The binder covers a largely helical surface of its target, a thioredoxin family protein from Bacteroidota. This surface is rich in arginine, lysine and asparagine, with a few nonpolar side chains among them. The binder is a 63-residue miniprotein that meets it mainly through its second and third helices.

Target sequence: MTFQTYIQQFEQILNEPNPTAPYDNADYLNYTKLNWSRMNRWLKKGEILPHVKEKIQSIQEAQQWIVITEPWCGDASHIVPFIHMMAELNPLIHIDFELRDAEPNRIQDYLTNGGKAIPKLIIKNANGDRMSPIASAMAQDLAVWGPRPAECQVLYQDMHSNQAPFEEVKIKLQNWYNEHRGVEIQEEIAGLL

Starting binder sequence: QNKYGLTREELYRALEAFYLAMRAKGILFSDVAEDAYDALVDELGMTESEAEELMLEVMRRHS

The second helix lies along target residues E11, N15 and K33 to K45. The third crosses target residues N30 to R38 and reaches E167 to R181. All structures and shifts in binding described here come from computation, not experiment. Each variant is compared with its parent, the best design up to that point, and changes are always made in the binder.

## Variant 1: position 52

Changing E to D at position 52 gives a large predicted loss. The glutamate packs against target L34, R38 and Q174, forms a salt bridge with R38 and hydrogen bonds to N178. Aspartate keeps both polar links but, being one carbon shorter, packs only against L34. The reduced packing may account for the loss in this parent.

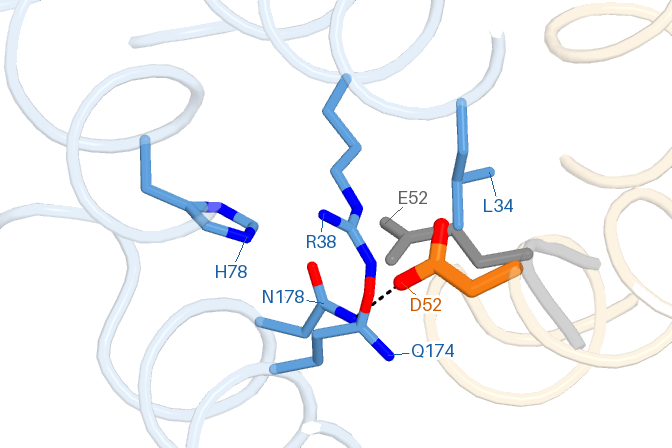
E to D at position 52 near target L34, R38, Q174 and N178, with the old side chain in gray, the new one in orange and target residues in blue. Throughout, dashed lines are the polar contacts of just the one model drawn; the text goes by what most predictions agree on, which may be fewer bonds.

## Variant 2: position 59

With M to Q at position 59, predicted binding is essentially unchanged. Methionine rests on target K33 and L34, whereas the more polar glutamine only grazes these residues and N30. New hydrogen bonds from binder S30 and S63 may offset the thinner packing and a lost salt bridge between binder R60 and target D27. The parent is retained.

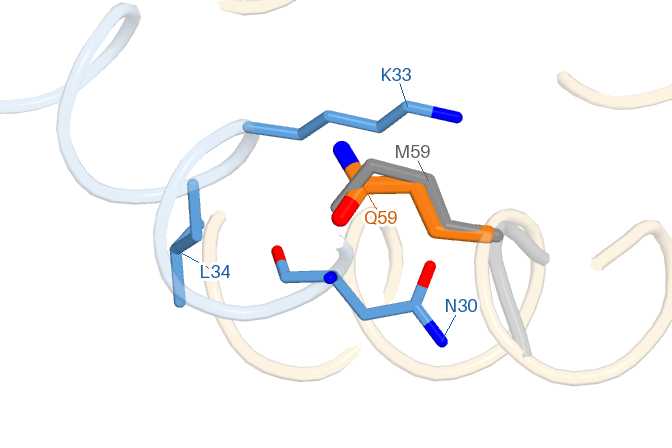
M to Q at position 59, with target N30, K33 and L34.

## Variant 3: positions 41 and 52

V to W at position 41, together with E to L at position 52, is predicted to weaken binding greatly. No reliable bound structure emerges. Tryptophan is far bulkier than the valine lying against target R41, and leucine cannot reproduce the glutamate's polar links to target R38 and N178. Either change could be responsible.

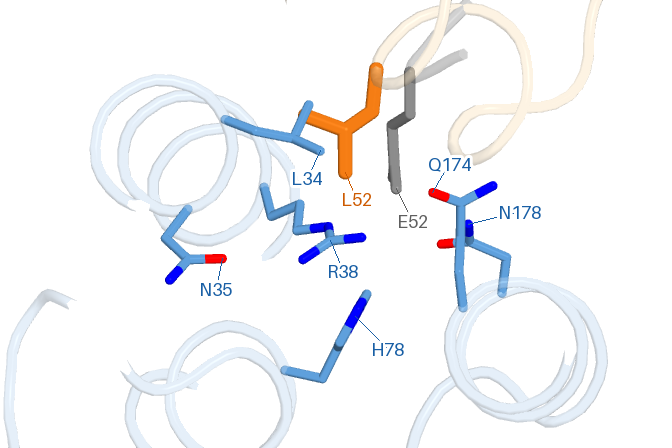
E to L at position 52, overlaid on the parent's pose, with target L34, R38, Q174 and N178.

## Variant 4: position 38

D to Q at position 38 is expected to hurt considerably. The aspartate forms salt bridges with both target R41 and K44. Glutamine packs against R41 and hydrogen bonds to it, but carries no charge and loses the link to K44. A neutral amide appears to be a poor substitute for a carboxylate between two basic residues.

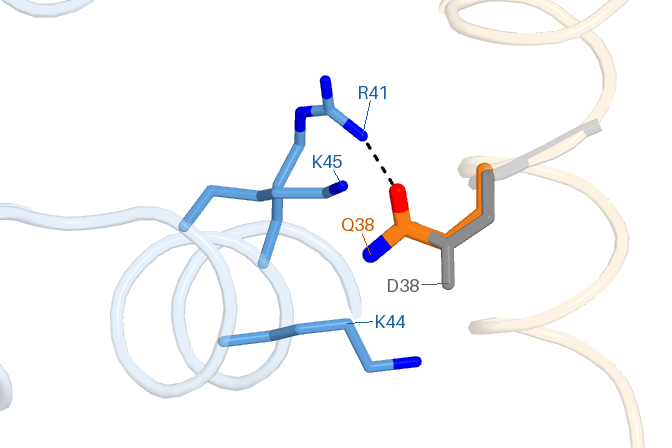
D to Q at position 38, with target R41, K44 and K45.

## Variant 5: position 59

The variant with M to F at position 59 is predicted to bind more tightly. Phenylalanine keeps the methionine's contacts with target K33 and L34 and extends to N30, plausibly because its broad ring covers more of this patch. Elsewhere, binder F29 gains packing on target L14, while binder R60 loses its salt bridge to target D27. This variant becomes the parent.

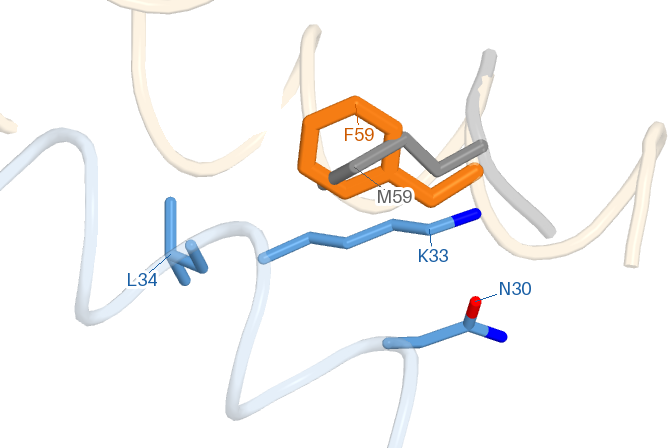
M to F at position 59, with target N30, K33 and L34.

## Variant 6: position 52

E to D at position 52, now in the F59 parent, yields a predicted loss. Aspartate preserves the contacts with target L34, R38 and N178 but no longer reaches Q174. Backbone hydrogen bonds appear along the binder's second helix, yet binder D42 and E48 lose salt bridges to target K45 and R41, respectively. The shorter side chain may slightly alter how the binder sits.

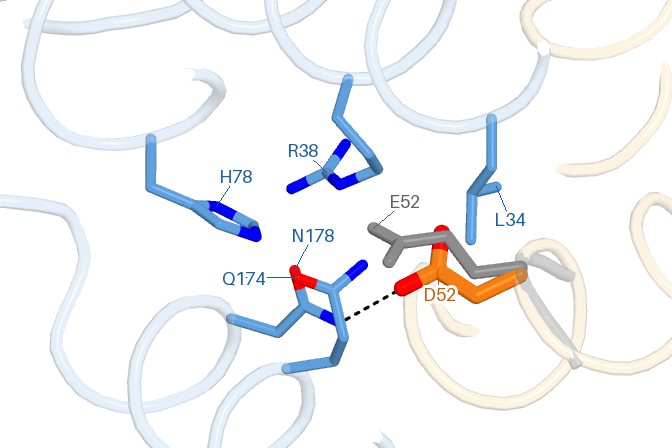
E to D at position 52 in the F59 background, with target L34, R38, Q174 and N178.

## Variant 7: position 41

A large predicted loss follows from V to R at position 41. Valine packs against target R41, whereas the new arginine places a positive charge next to it. Repulsion is the likely cause. Neighboring contacts also rearrange: binder D35 and D38 gain salt bridges, but binder E34 loses its bridge to target K44 and binder Y37 lifts off target S37.

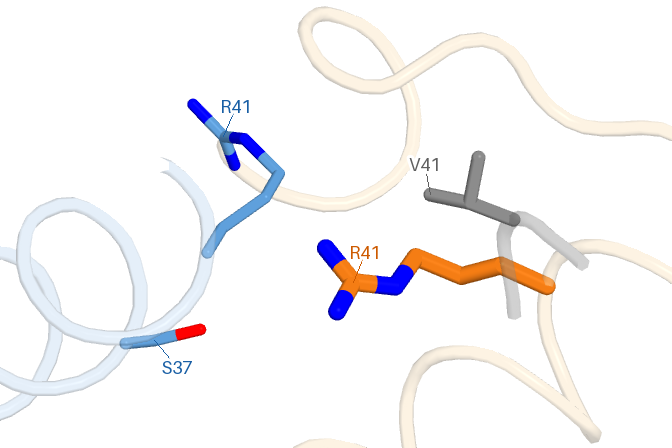
V to R at position 41, with target S37 and R41.

## Variant 8: position 49

S to D at position 49 makes no appreciable difference to predicted binding. Serine hydrogen bonds to target N175 and N178 and has a backbone hydrogen bond with Q174. Aspartate keeps the bond to N178 and packs against N175. This amide-lined site seems to accept either small polar residue, and the parent stays as it is.

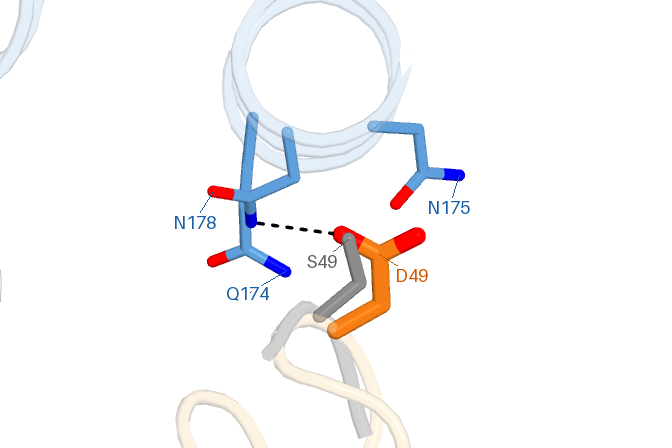
S to D at position 49, with target Q174, N175 and N178.

## Variant 9: positions 28, 29 and 49

Combining L to T at position 28, F to M at position 29 and S to D at position 49 produces a predicted gain. Threonine, in a loop, packs against target N15 as leucine does. Methionine keeps the phenylalanine's contact with target K33, gives up L14 and adds a backbone hydrogen bond with N15. Binder D49 again touches target N175 and N178.

Nearby, binder S30 and A33 gain backbone hydrogen bonds and binder Y37 reaches target R38, although two salt bridges and some F59 packing are lost. Since D49 alone is neutral, the gain probably involves position 28 or 29, but their effects cannot be separated. All three changes are carried forward.

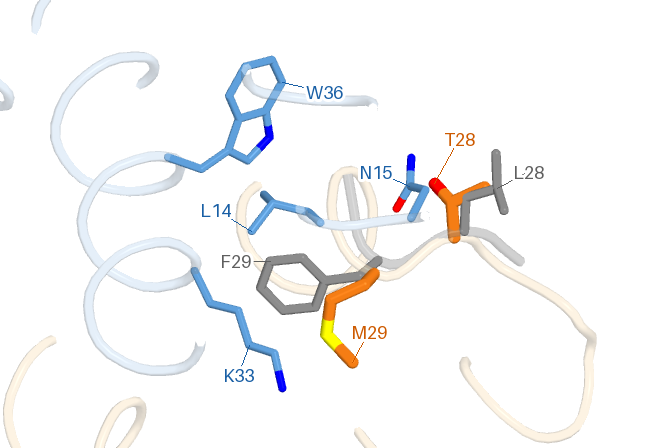
L to T at position 28 and F to M at position 29, with target L14, N15, K33 and W36.

## Variant 10: positions 41 and 52

V to I at position 41, paired with E to D at position 52, is predicted to strengthen binding. Isoleucine packs against target R41 like valine, with one more carbon to offer. Aspartate keeps the polar links to target R38 and N178 but packs only on L34, and binder F59 regains its contact with that leucine.

Because D52 alone is unfavorable in two earlier parents, isoleucine is a tempting explanation. However, it is not tested alone, and the background has changed as well. Both changes enter the new parent.

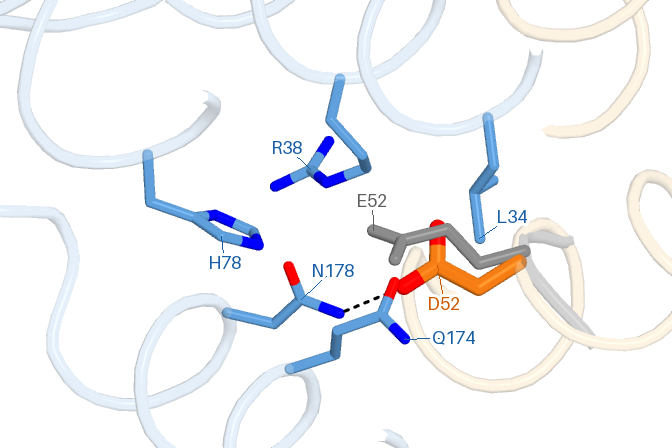
E to D at position 52 in the variant that also carries I41, with target L34, R38, Q174 and N178.

## Variant 11: positions 28, 37 and 59

The combination of T to L at position 28, Y to W at position 37 and F to M at position 59 is predicted to bind much more weakly. Its placement on the target is too uncertain to assign contacts. Two changes restore starting residues, while the third puts a larger ring where tyrosine fits against target S37, R38 and R41. Crowding there is possible but not established.

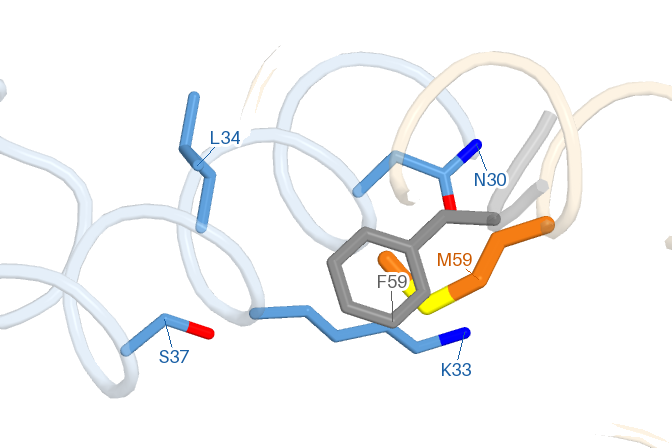
F to M at position 59, superposed on the parent's pose, with target N30, K33, L34 and S37.

## Variant 12: positions 33, 48 and 49

A to S at position 33, E to Q at position 48 and D to H at position 49 together bring a large predicted loss. Serine adds packing on target S37, where alanine has only a backbone hydrogen bond. Glutamine lacks the glutamate's salt bridge to target R181, and histidine reaches target I171 but drops the hydrogen bond to N178. Binder residues 28 to 30 also lose contacts at the far end. Removing two acids may unsettle the whole binder, though no single change is isolated.

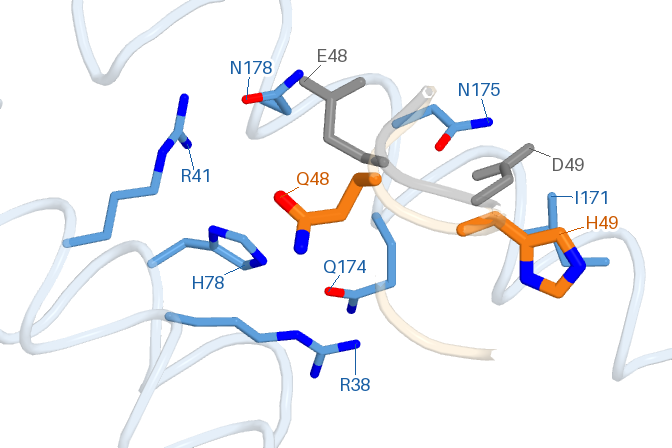
E to Q at position 48 and D to H at position 49, with the parent overlaid on the variant's pose near target I171, Q174, N175 and N178.

## Variant 13: positions 34, 38 and 59

Changing E to D at position 34, D to E at position 38 and F to I at position 59 is expected to hurt severely. The complex cannot be modelled with confidence. The first two changes conserve charge but alter the reach of the acids that pair with target K44 and R41, and the third removes the ring covering target N30, K33 and L34. Their individual effects are unresolved.

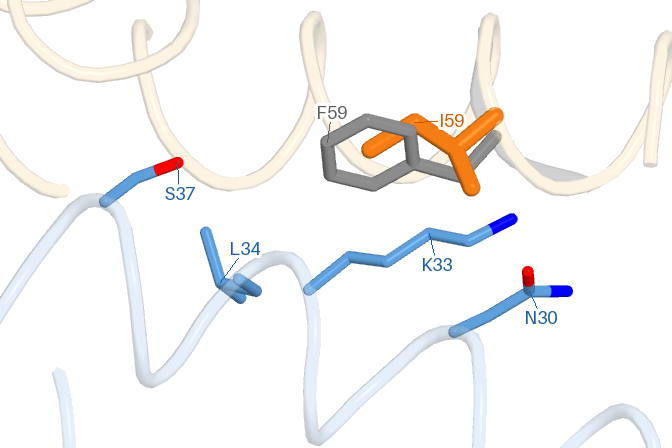
F to I at position 59, placed on the parent's pose, with target N30, K33, L34 and S37.

## Variant 14: position 41

I to Q at position 41 is predicted to weaken binding. Glutamine still packs against target R41 and even adds a hydrogen bond to it, with no other contacts changing. The extra bond may not repay the cost of stripping water from an amide, suggesting that a compact nonpolar residue better suits the arginine's hydrocarbon stem.

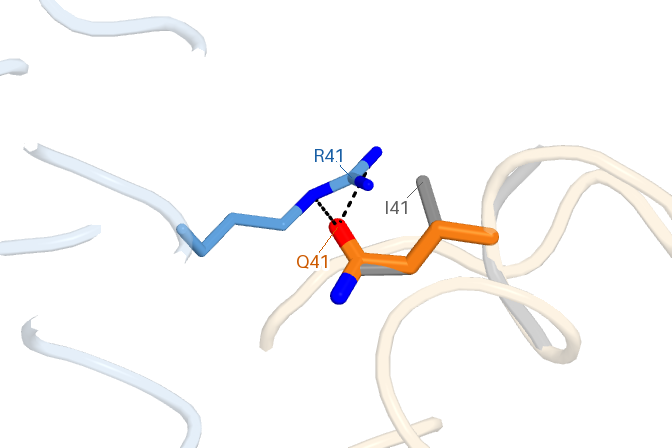
I to Q at position 41, with target R41.

## Variant 15: positions 42 and 49

With D to E at position 42 and D to Y at position 49, the predicted loss is large. Glutamate preserves the salt bridge to target R41. Tyrosine packs against target N175 but forfeits the hydrogen bond to N178, and binder F59 loses contact with target L34. The bulky ring at position 49 is the likelier cause, although neither change is examined separately.

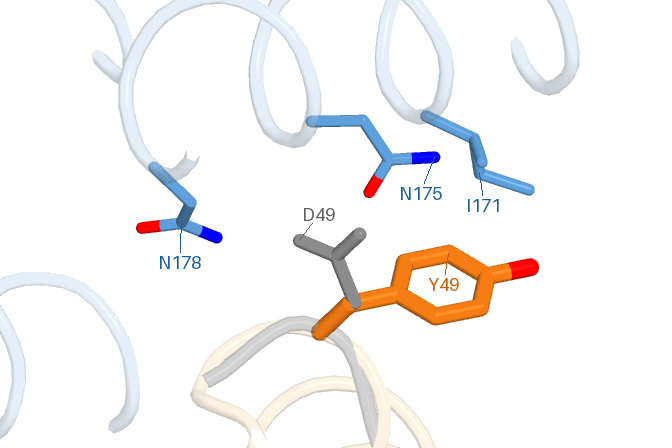
D to Y at position 49, with target I171, N175 and N178.

## Variant 16: positions 38 and 41

A variant carrying D to N at position 38 and I to E at position 41 is predicted to bind far more weakly. Asparagine replaces the salt bridges to target R41 and K44 with a hydrogen bond to K44. Glutamate adds bridges to target R41 and K45 where isoleucine only packs, and the surrounding pairings reshuffle. Moving the charge evidently does not compensate, consistent with the separate losses from glutamine at each position.

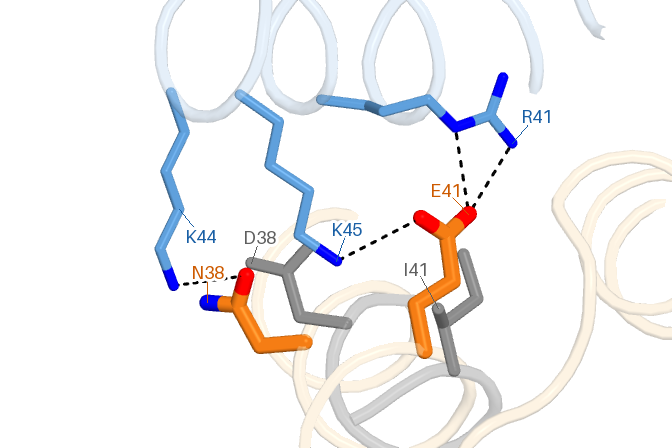
D to N at position 38 and I to E at position 41, with target R41, K44 and K45.

## Variant 17: positions 41, 48 and 52

I to M at position 41, E to Q at position 48 and D to H at position 52 jointly give a large predicted loss. There is no dependable model of the complex. The changes remove the acids paired with target R181 and R38 and put a more flexible side chain against target R41. Lost charge pairing is a plausible but unconfirmed explanation.

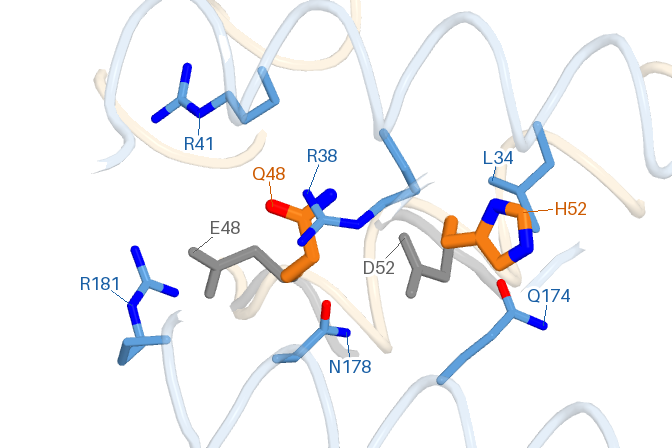
E to Q at position 48 and D to H at position 52, overlaid on the parent's pose, with target R38, Q174, N178 and R181.

## Overall design and target preferences

The best design is variant 10, which carries T28, M29, I41, D49, D52 and F59. It is predicted to bind much more tightly than the starting binder, and its interface is modelled with confidence.

Final binder sequence: QNKYGLTREELYRALEAFYLAMRAKGITMSDVAEDAYDALIDELGMTEDEADELMLEVFRRHS

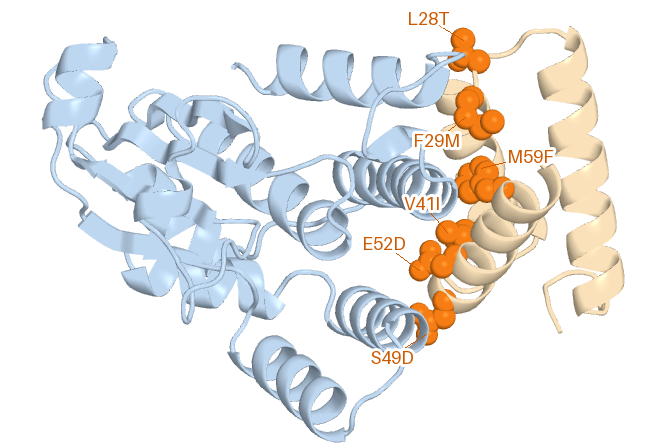
The final complex, with the target in pale blue, the binder in pale orange and side chains that differ from the start as orange spheres.

The predictions favor a binder that meets the target's basic residues with well-placed acids. The clearest case is binder D38, which bridges target R41 and K44. Binder E34, D42 and E48 pair with target K44, R41 and R181, respectively, though none is changed alone. An acid at position 52 links target R38 and N178. Glutamate is preferred there in direct comparisons, and aspartate is part of a gain only alongside I41 in a later parent.

Between these charges, the predictions favor nonpolar packing: valine or isoleucine at position 41 against target R41, and phenylalanine at position 59 over target N30, K33 and L34. Binder Y37 adds packing along the same target helix. Position 49 accepts a small polar residue that hydrogen bonds to target N178, while T28 and M29 fit beside target N15 with backbone hydrogen bonds close by.

The predictions argue against neutralizing position 38 and against polar or charged residues at position 41, especially arginine. With less certainty, because the evidence comes from combined changes, they also disfavor removing the acids at positions 48 and 52 and introducing larger rings at positions 37, 41 and 49.